User: The target is a 4Fe-4S dicluster domain-containing protein from a Nitrososphaeria archaeon: MFNNMVSQFLSMSTWRGVPREIIPWYPTVIDELCNGCQKCFRMCPTKVYEWNEEKSVPIVRDPLKCIVGCSNCANACPTKAIMFPPIEILSSFERF

The starting design is an 81-residue minibinder: GPPMSPELQKKVDEAVEAAKKKTGDDATVEAQYKNVKLQYSMVKDSKEADEAFEKAMKKNKHPAQALQRYIWELIIIAANQ

Modelled complex:
């Protein structure tokens, strides 16, 4: 008999004991605001993005590779095209 | 919490398809969809959760931004109950 807590610990990725896949921390790109500079794609340490050559915008290919609490790409975006949740939502996932 | 009504489920499905079409970020939109379902299940007051959906869609014309905002609102609602 397994419960959701045991199944979550068998996940390959967790954040403070919480399965990464249930934490909605990843970038949302507003394509109308993007100027095509590629800063986000080039700087991401965990390679969350791929580049769409035809539209000159990032694709968030691997959202669950985004480091929980990291918003460096949004801070660097010259047109403010990248949105993250408020950091305060993470308190809802810290139970211990 | 109560299950999502068939009417809301249809609207969420439409928003998901619009976000996939707009962004091409299918993996991210699927993650958003899974999070909508998870967070909705944690809310006791389905009326409040349903109203939050309508507000998120009206206030956020970009469909992926609207889904992300809805997830945040559901988390806040559940935390305050």
């Amino acid at each position: 008999m397994f419960n959701n807590m045991v199944s979550q610990f068998l996940s390959m990725s967790t954040w403070r004991g919480v399965p990464r896949e249930i934490i909605p921390w990843y970038p949302t790109v507003i394509d109308e605001l993007c100027n095509g500079c590629q800063k986000c794609f080039r700087m991401c340490p965990t390679k969350v993005y791929e580049w769409n050559e035809e539209k000159s915008v990032p694709i968030v290919r691997d959202p669950l590779k985004c480091i929980v609490g990291c918003s460096n790409c949004a801070n660097a975006c010259p047109t403010k095209a990248i949105m993250f949740p408020p950091i305060e939502i993470l308190s809802s996932f810290e139970r211990f | 919490g109560p299950p999502m009504s068939p009417e809301l489920q249809k609207k969420v499905d439409e928003a998901v398809e619009a976000a996939k079409k707009k962004t091409g970020d299918d993996a991210t939109v699927e993650a958003q969809y899974k999070n909508v379902k998870l967070q909705y299940s944690m809310v006791k007051d389905s009326k409040e959760a349903d109203e939050a959906f309508e507000k998120a869609m009206k206030k956020n014309k970009h469909p992926a931004q609207a889904l992300q905002r809805y997830i945040w609102e559901l988390i806040i609602i559940a935390a305050n109950q």

How does it sit?

Reply: Its second and fourth helices cover a mostly loop surface. Binder K22 forms salt bridges with target D31 and E32, while binder D25 and T28 hydrogen-bond to the backbone of target V60. Binder A31 and Q32 lie against target Y26, and binder Q68 hydrogen-bonds to the backbone of target P24. Further along, binder W72 and I75 cover a hydrophobic patch including target P86, I89 and F93. All structures and outcomes here come from computation, and none is confirmed by experiment.

User: What happens with K to Q at position 22, A to F at 31 and Q to S at 32?

Reply: Predicted binding is much weaker, with no reliable pose. Glutamine lacks the charge for the salt bridges to target D31 and E32, and the other changes reshape the surface facing target Y26. Their effects cannot be separated.

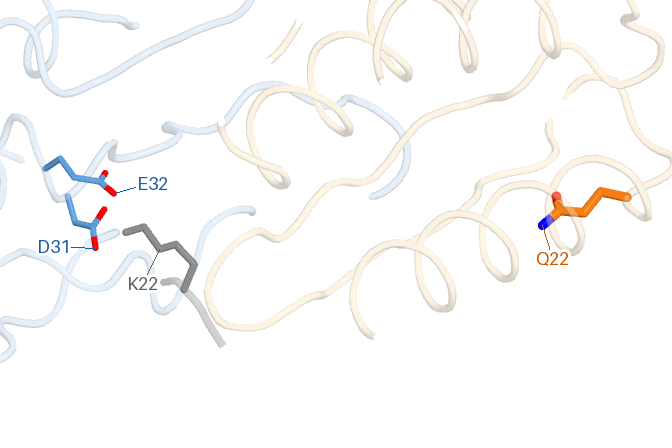
K to Q at binder position 22 near target D31 and E32, with the old side chain gray, the new one orange and target residues blue. Dashes in these pictures mark polar contacts in a single prediction; some don't hold up in repeat predictions, and the text doesn't count them.

User: And I to Y at position 76, in the fourth helix?

Reply: This design ranks better and becomes the running best. Neither side chain touches the target consistently, so the contacts do not explain the gain.

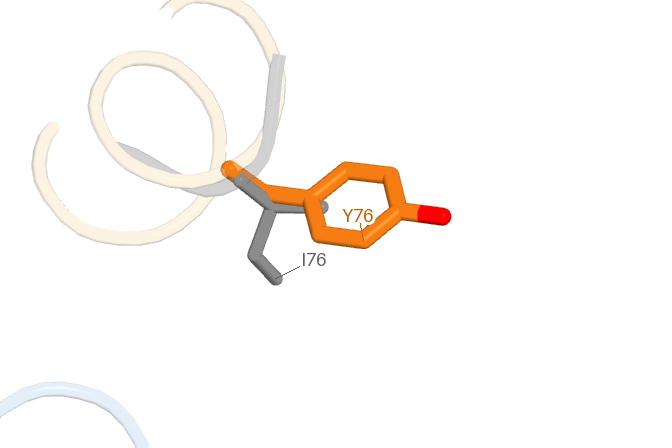
I to Y at binder position 76, with no target residue close enough to draw.

User: What about T to D at position 28, in the second helix?

Reply: The modelled interaction gets much weaker, and the binder has no dependable placement. Threonine nestles against target Y26, V60 and P63 while bonding to the V60 backbone. Aspartate probably fails to replace that hydroxyl donor and puts a charge among nonpolar neighbours.

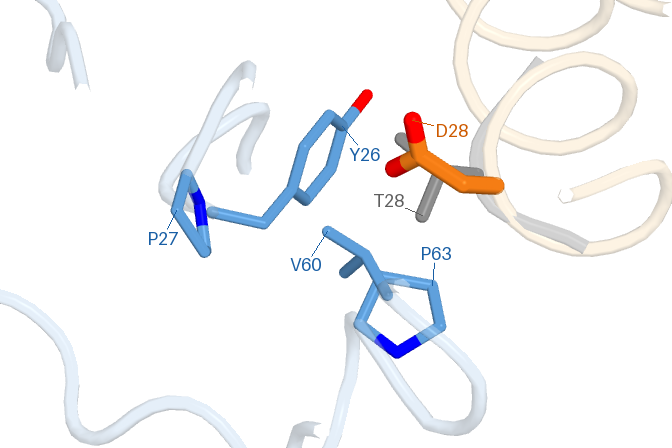
T to D at binder position 28, with target Y26, V60 and P63.

User: How about A to H at position 27, N to Q at 35 and I to P at 71?

Reply: Together they rank far worse. Binder H27 trades target P63 for R61, and binder Q35 gains a bond to the target I22 backbone, but position 71 loses its packing against target P24. The salt bridge from binder K22 to target D31 also goes. Proline may disrupt the fourth helix, though it is not tested alone.

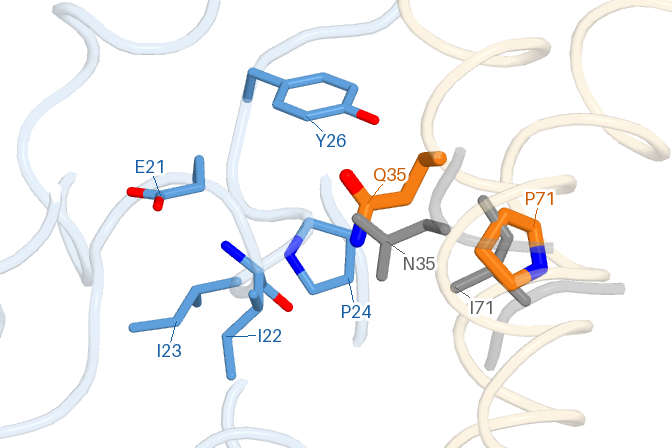
N to Q at binder position 35 and I to P at 71, with target I22, P24 and Y26.

User: What of A to S at position 31, Q to Y at 32 and Q to F at 65?

Reply: The set is predicted to be strongly deleterious, leaving the pose uncertain. In the running best, positions 31 and 32 rest on target Y26, and 65 on target I30 and M83. The new rings may crowd these spots, but no single change can be blamed.

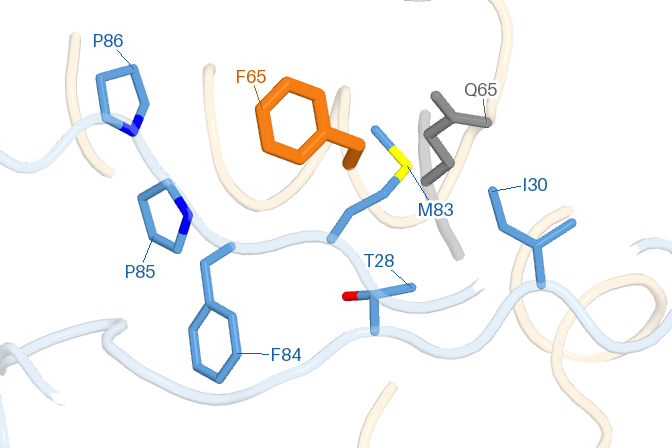
Q to F at binder position 65, with target I30 and M83.

User: And K to E at position 22, in the first helix?

Reply: It underperforms badly in silico. The salt bridges to target D31 and E32 give way to packing against target I30, and binder H62 loses its bond to target D31. Repulsion between acidic side chains is the likely cause.

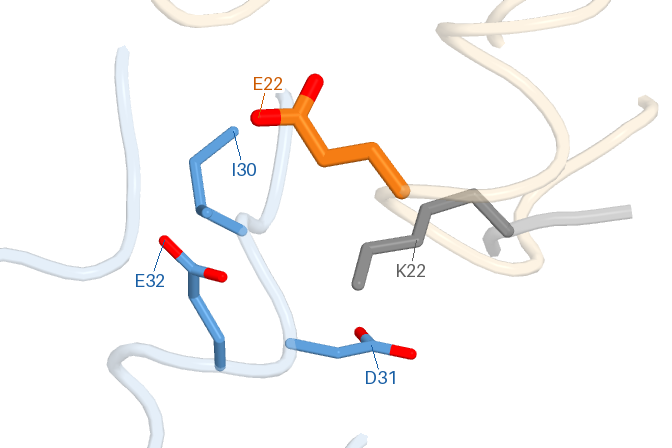
K to E at binder position 22, with target I30, D31 and E32.

User: What about K to Y at position 22, I to G at 75 and A to L at 79?

Reply: This design ranks far worse, with no trustworthy pose. Tyrosine cannot form the lysine's salt bridges, and glycine removes the side chain covering target P24, I89 and F93. Binder A79 only grazes target S92. Either of the first two losses could matter.

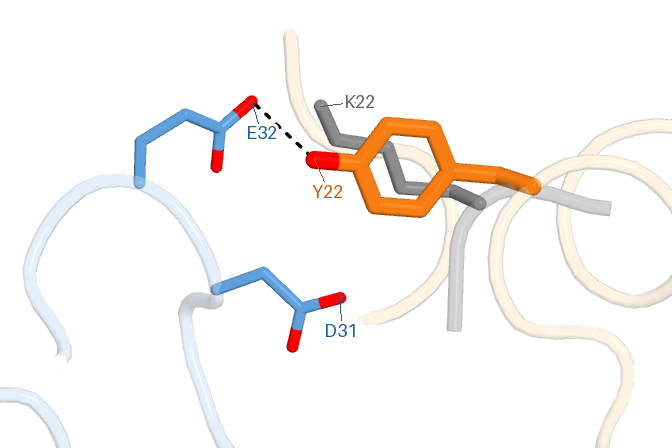
K to Y at binder position 22, with target D31 and E32.

User: How does Q to R at position 68 fare?

Reply: Predicted binding is far weaker, and no convincing pose emerges. From the fourth helix, glutamine bonds to the backbone of target P24. The longer, charged arginine may not fit that space.

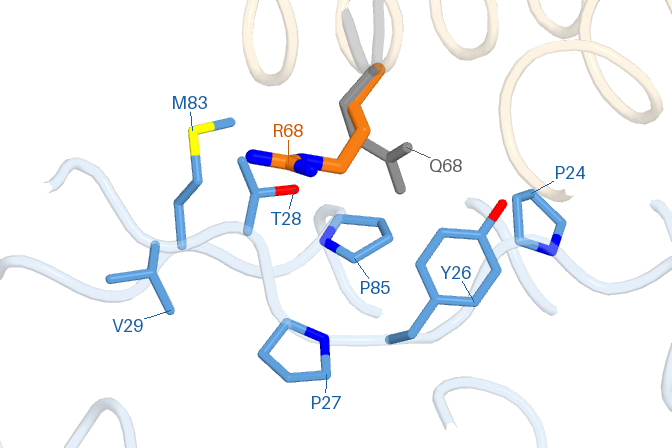
Q to R at binder position 68, with target P24, Y26 and M83.

User: And W to Y at position 72, one turn along?

Reply: The change is predicted to be neutral and is not kept. Tyrosine still covers target P85, P86 and I89 but gives up M83 and F84, suggesting that those last contacts add little.

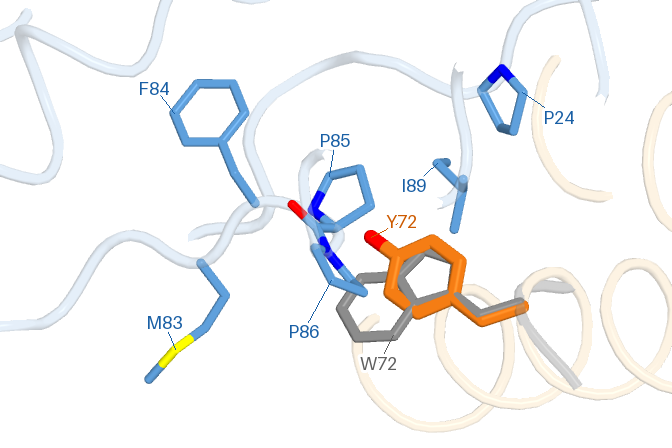
W to Y at binder position 72, with target M83, F84, P85, P86 and I89.

User: What about Q to E at position 68?

Reply: The modelled interaction gets far weaker, without a reliable pose. Glutamate has glutamine's shape but cannot donate a hydrogen bond to the target P24 backbone. Taken with the arginine result, this suggests a need for a neutral amide.

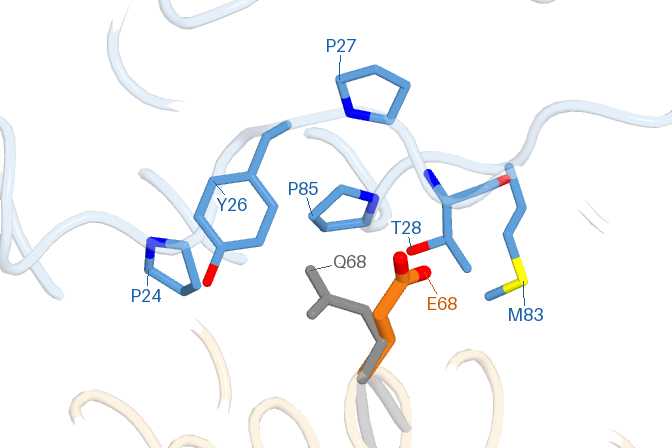
Q to E at binder position 68, with target P24, Y26 and M83.

User: And D to V at position 25, in the loop before the second helix?

Reply: It ranks much worse. Aspartate touches target I59 and bonds to the V60 backbone, whereas valine makes no lasting contact. Binder T28 also loses its bond to target V60, and binder K22 and H62 their polar links to target D31. The aspartate seems to hold this whole edge in place.

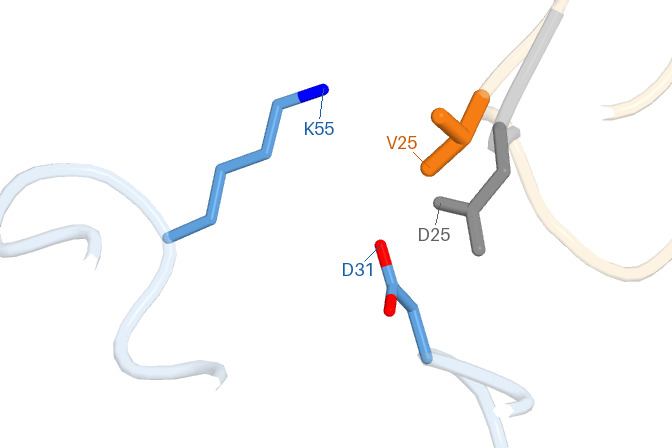
D to V at binder position 25, with target D31 and K55.

User: What does A to Q at position 31 do?

Reply: Predicted binding is stronger, making this the running best. Glutamine keeps alanine's packing against target Y26, reaches L64 and bonds to the E21 backbone. Binder N35 also gains bonds to target E21 and Y26. The longer polar side chain appears to bridge a gap.

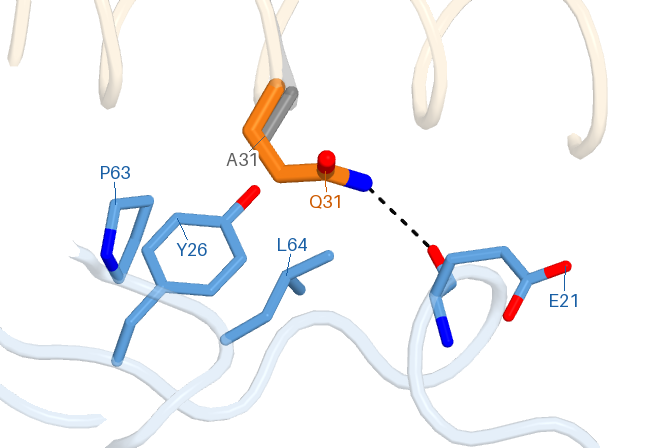
A to Q at binder position 31, with target E21, Y26 and L64.

User: How about N to D at position 35, Q to Y at 39 and A to I at 78?

Reply: The combination outperforms the running best in silico and replaces it. Binder D35 keeps the bond to target Y26 but lets go of E21 and P24. Where glutamine only brushes the target, binder Y39 bonds to the I22 backbone and leans on F93. Position 78 makes no regular contact either way.

Binder Q68 also shifts its bonding from target P24 to Y26, T28 and M83. No one change can take the credit.

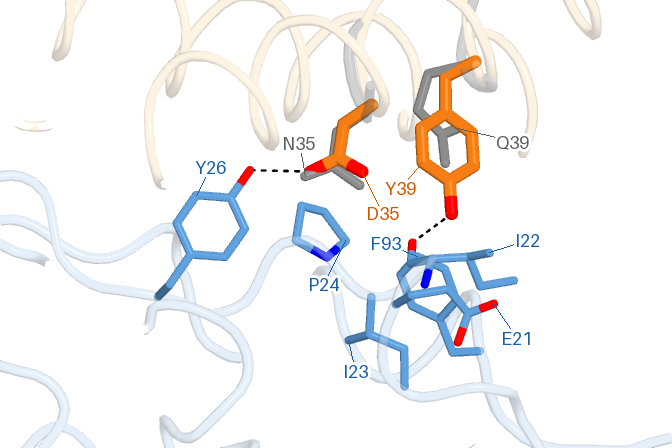
N to D at binder position 35 and Q to Y at 39, with target I22, Y26 and F93.

User: And Q to S at position 31?

Reply: This is predicted to be strongly deleterious. Serine only skims target Y26 and P63, losing the E21 backbone bond and the L64 packing. It is probably too short to span the gap.

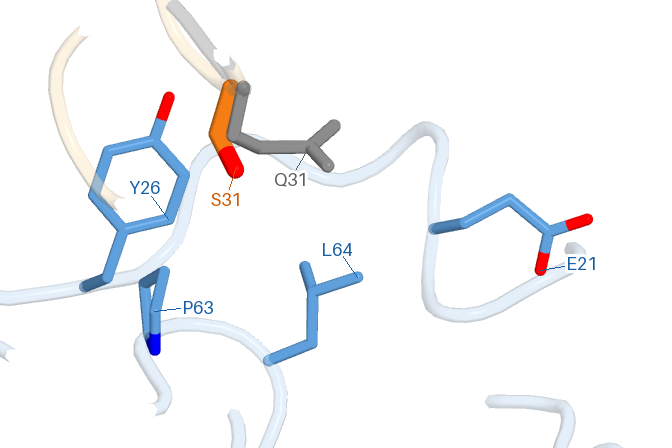
Q to S at binder position 31, with target E21, Y26, P63 and L64.

User: What of Q to F at position 31, Y to E at 39 and I to A at 75?

Reply: The design ranks far worse and has no credible pose. Phenylalanine cannot bond to the target E21 backbone, while the other changes remove hydrophobic bulk beside target F93. The cost may be shared.

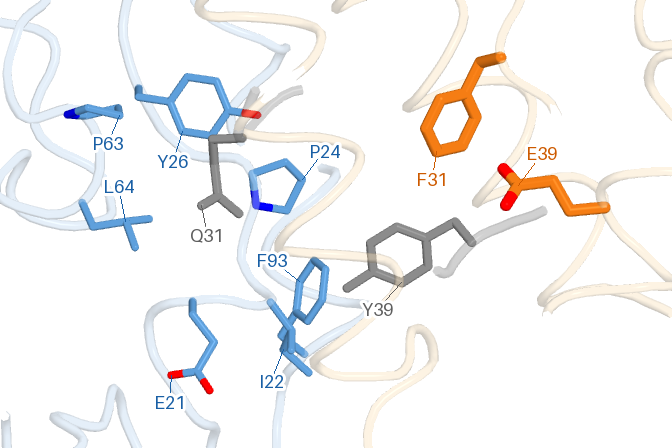
Q to F at binder position 31 and Y to E at 39, with target E21, I22, Y26 and F93.

User: And Q to R at position 31?

Reply: Predicted binding is much weaker. Arginine lies against target Y26, P63 and L64 but misses the E21 backbone, and binder T28 and Q32 lose their packing on target Y26. Its extra length may push these neighbours away.

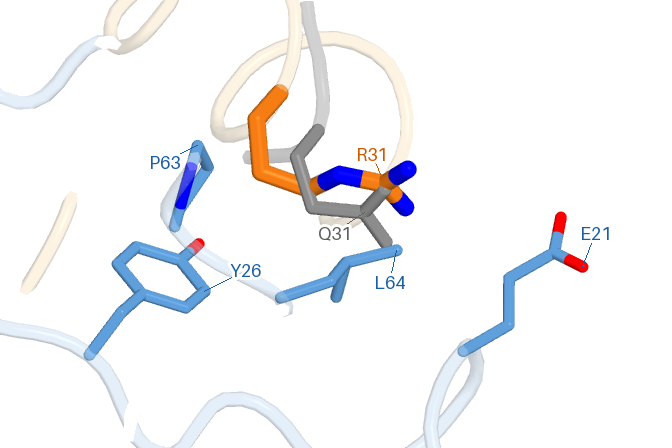
Q to R at binder position 31, with target E21, Y26, P63 and L64.

User: What about W to Y at position 72 in the current running best?

Reply: It ranks about the same and is not kept. Both rings cover target P86 and I89, and binder I75 gains contact with target I89.

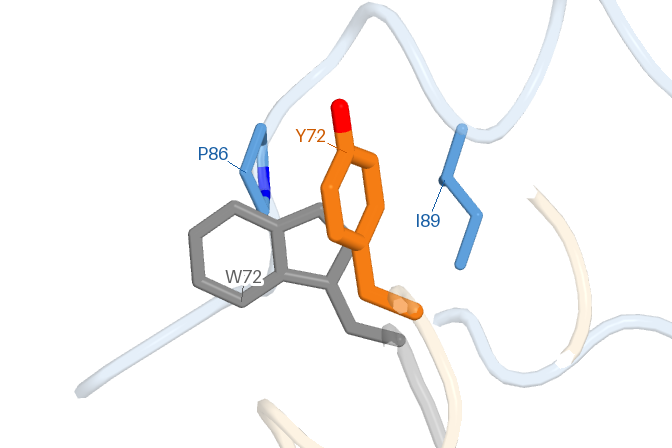
W to Y at binder position 72, with target P86 and I89.

User: And W to F at position 72?

Reply: The modelled interaction is essentially unchanged, so tryptophan stays. Phenylalanine also covers target P86 and I89, suggesting that a ring suffices without a polar group.

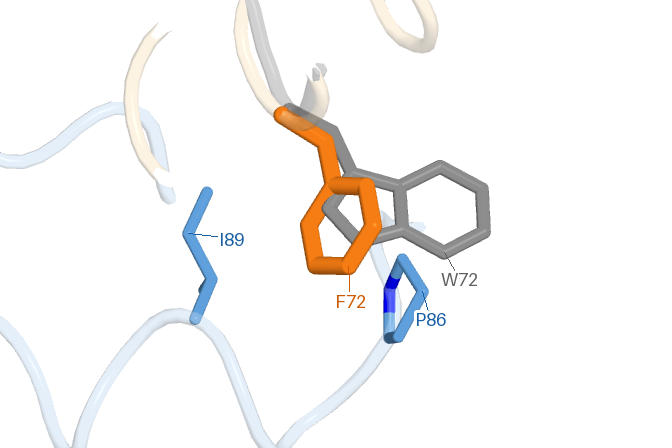
W to F at binder position 72, with target P86 and I89.

User: Which design is best overall?

Reply: The one with A to Q at position 31, N to D at 35, Q to Y at 39, I to Y at 76 and A to I at 78. It ranks far better than the start, with a confidently predicted interface: GPPMSPELQKKVDEAVEAAKKKTGDDATVEQQYKDVKLYYSMVKDSKEADEAFEKAMKKNKHPAQALQRYIWELIYIIANQ

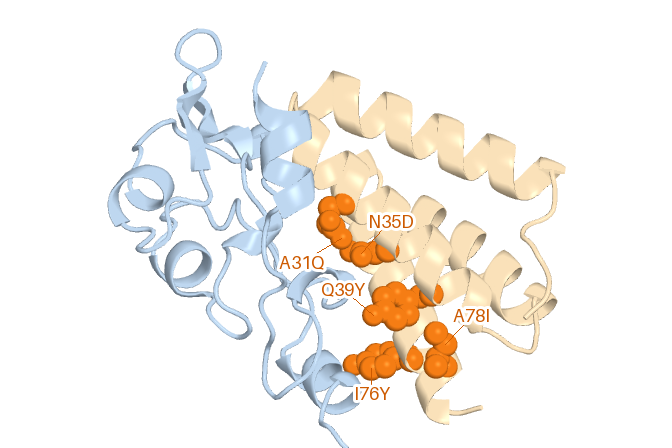
The final complex, with the target pale blue, the binder pale orange and side chains that differ from the start as orange spheres.

User: What does this target want from a binder?

Reply: The predictions favor a positive charge at binder position 22, facing target D31 and E32, and aspartate at 25 with threonine at 28 to grip the target V60 backbone. They favor glutamine at 31, reaching target E21 across Y26, and at 68, bonding to the target's loops.

At binder position 72, any of W, Y or F serves against target P86 and I89. Isoleucines at 71 and 75, D35 and Y39 complete the surface around target P24, Y26 and F93, though none is tested alone. Binder Y76 helps for reasons the contacts leave open.

The predictions disfavor acids at binder positions 22, 28 and 68, valine at 25, serine at 31, and arginine at 31 or 68.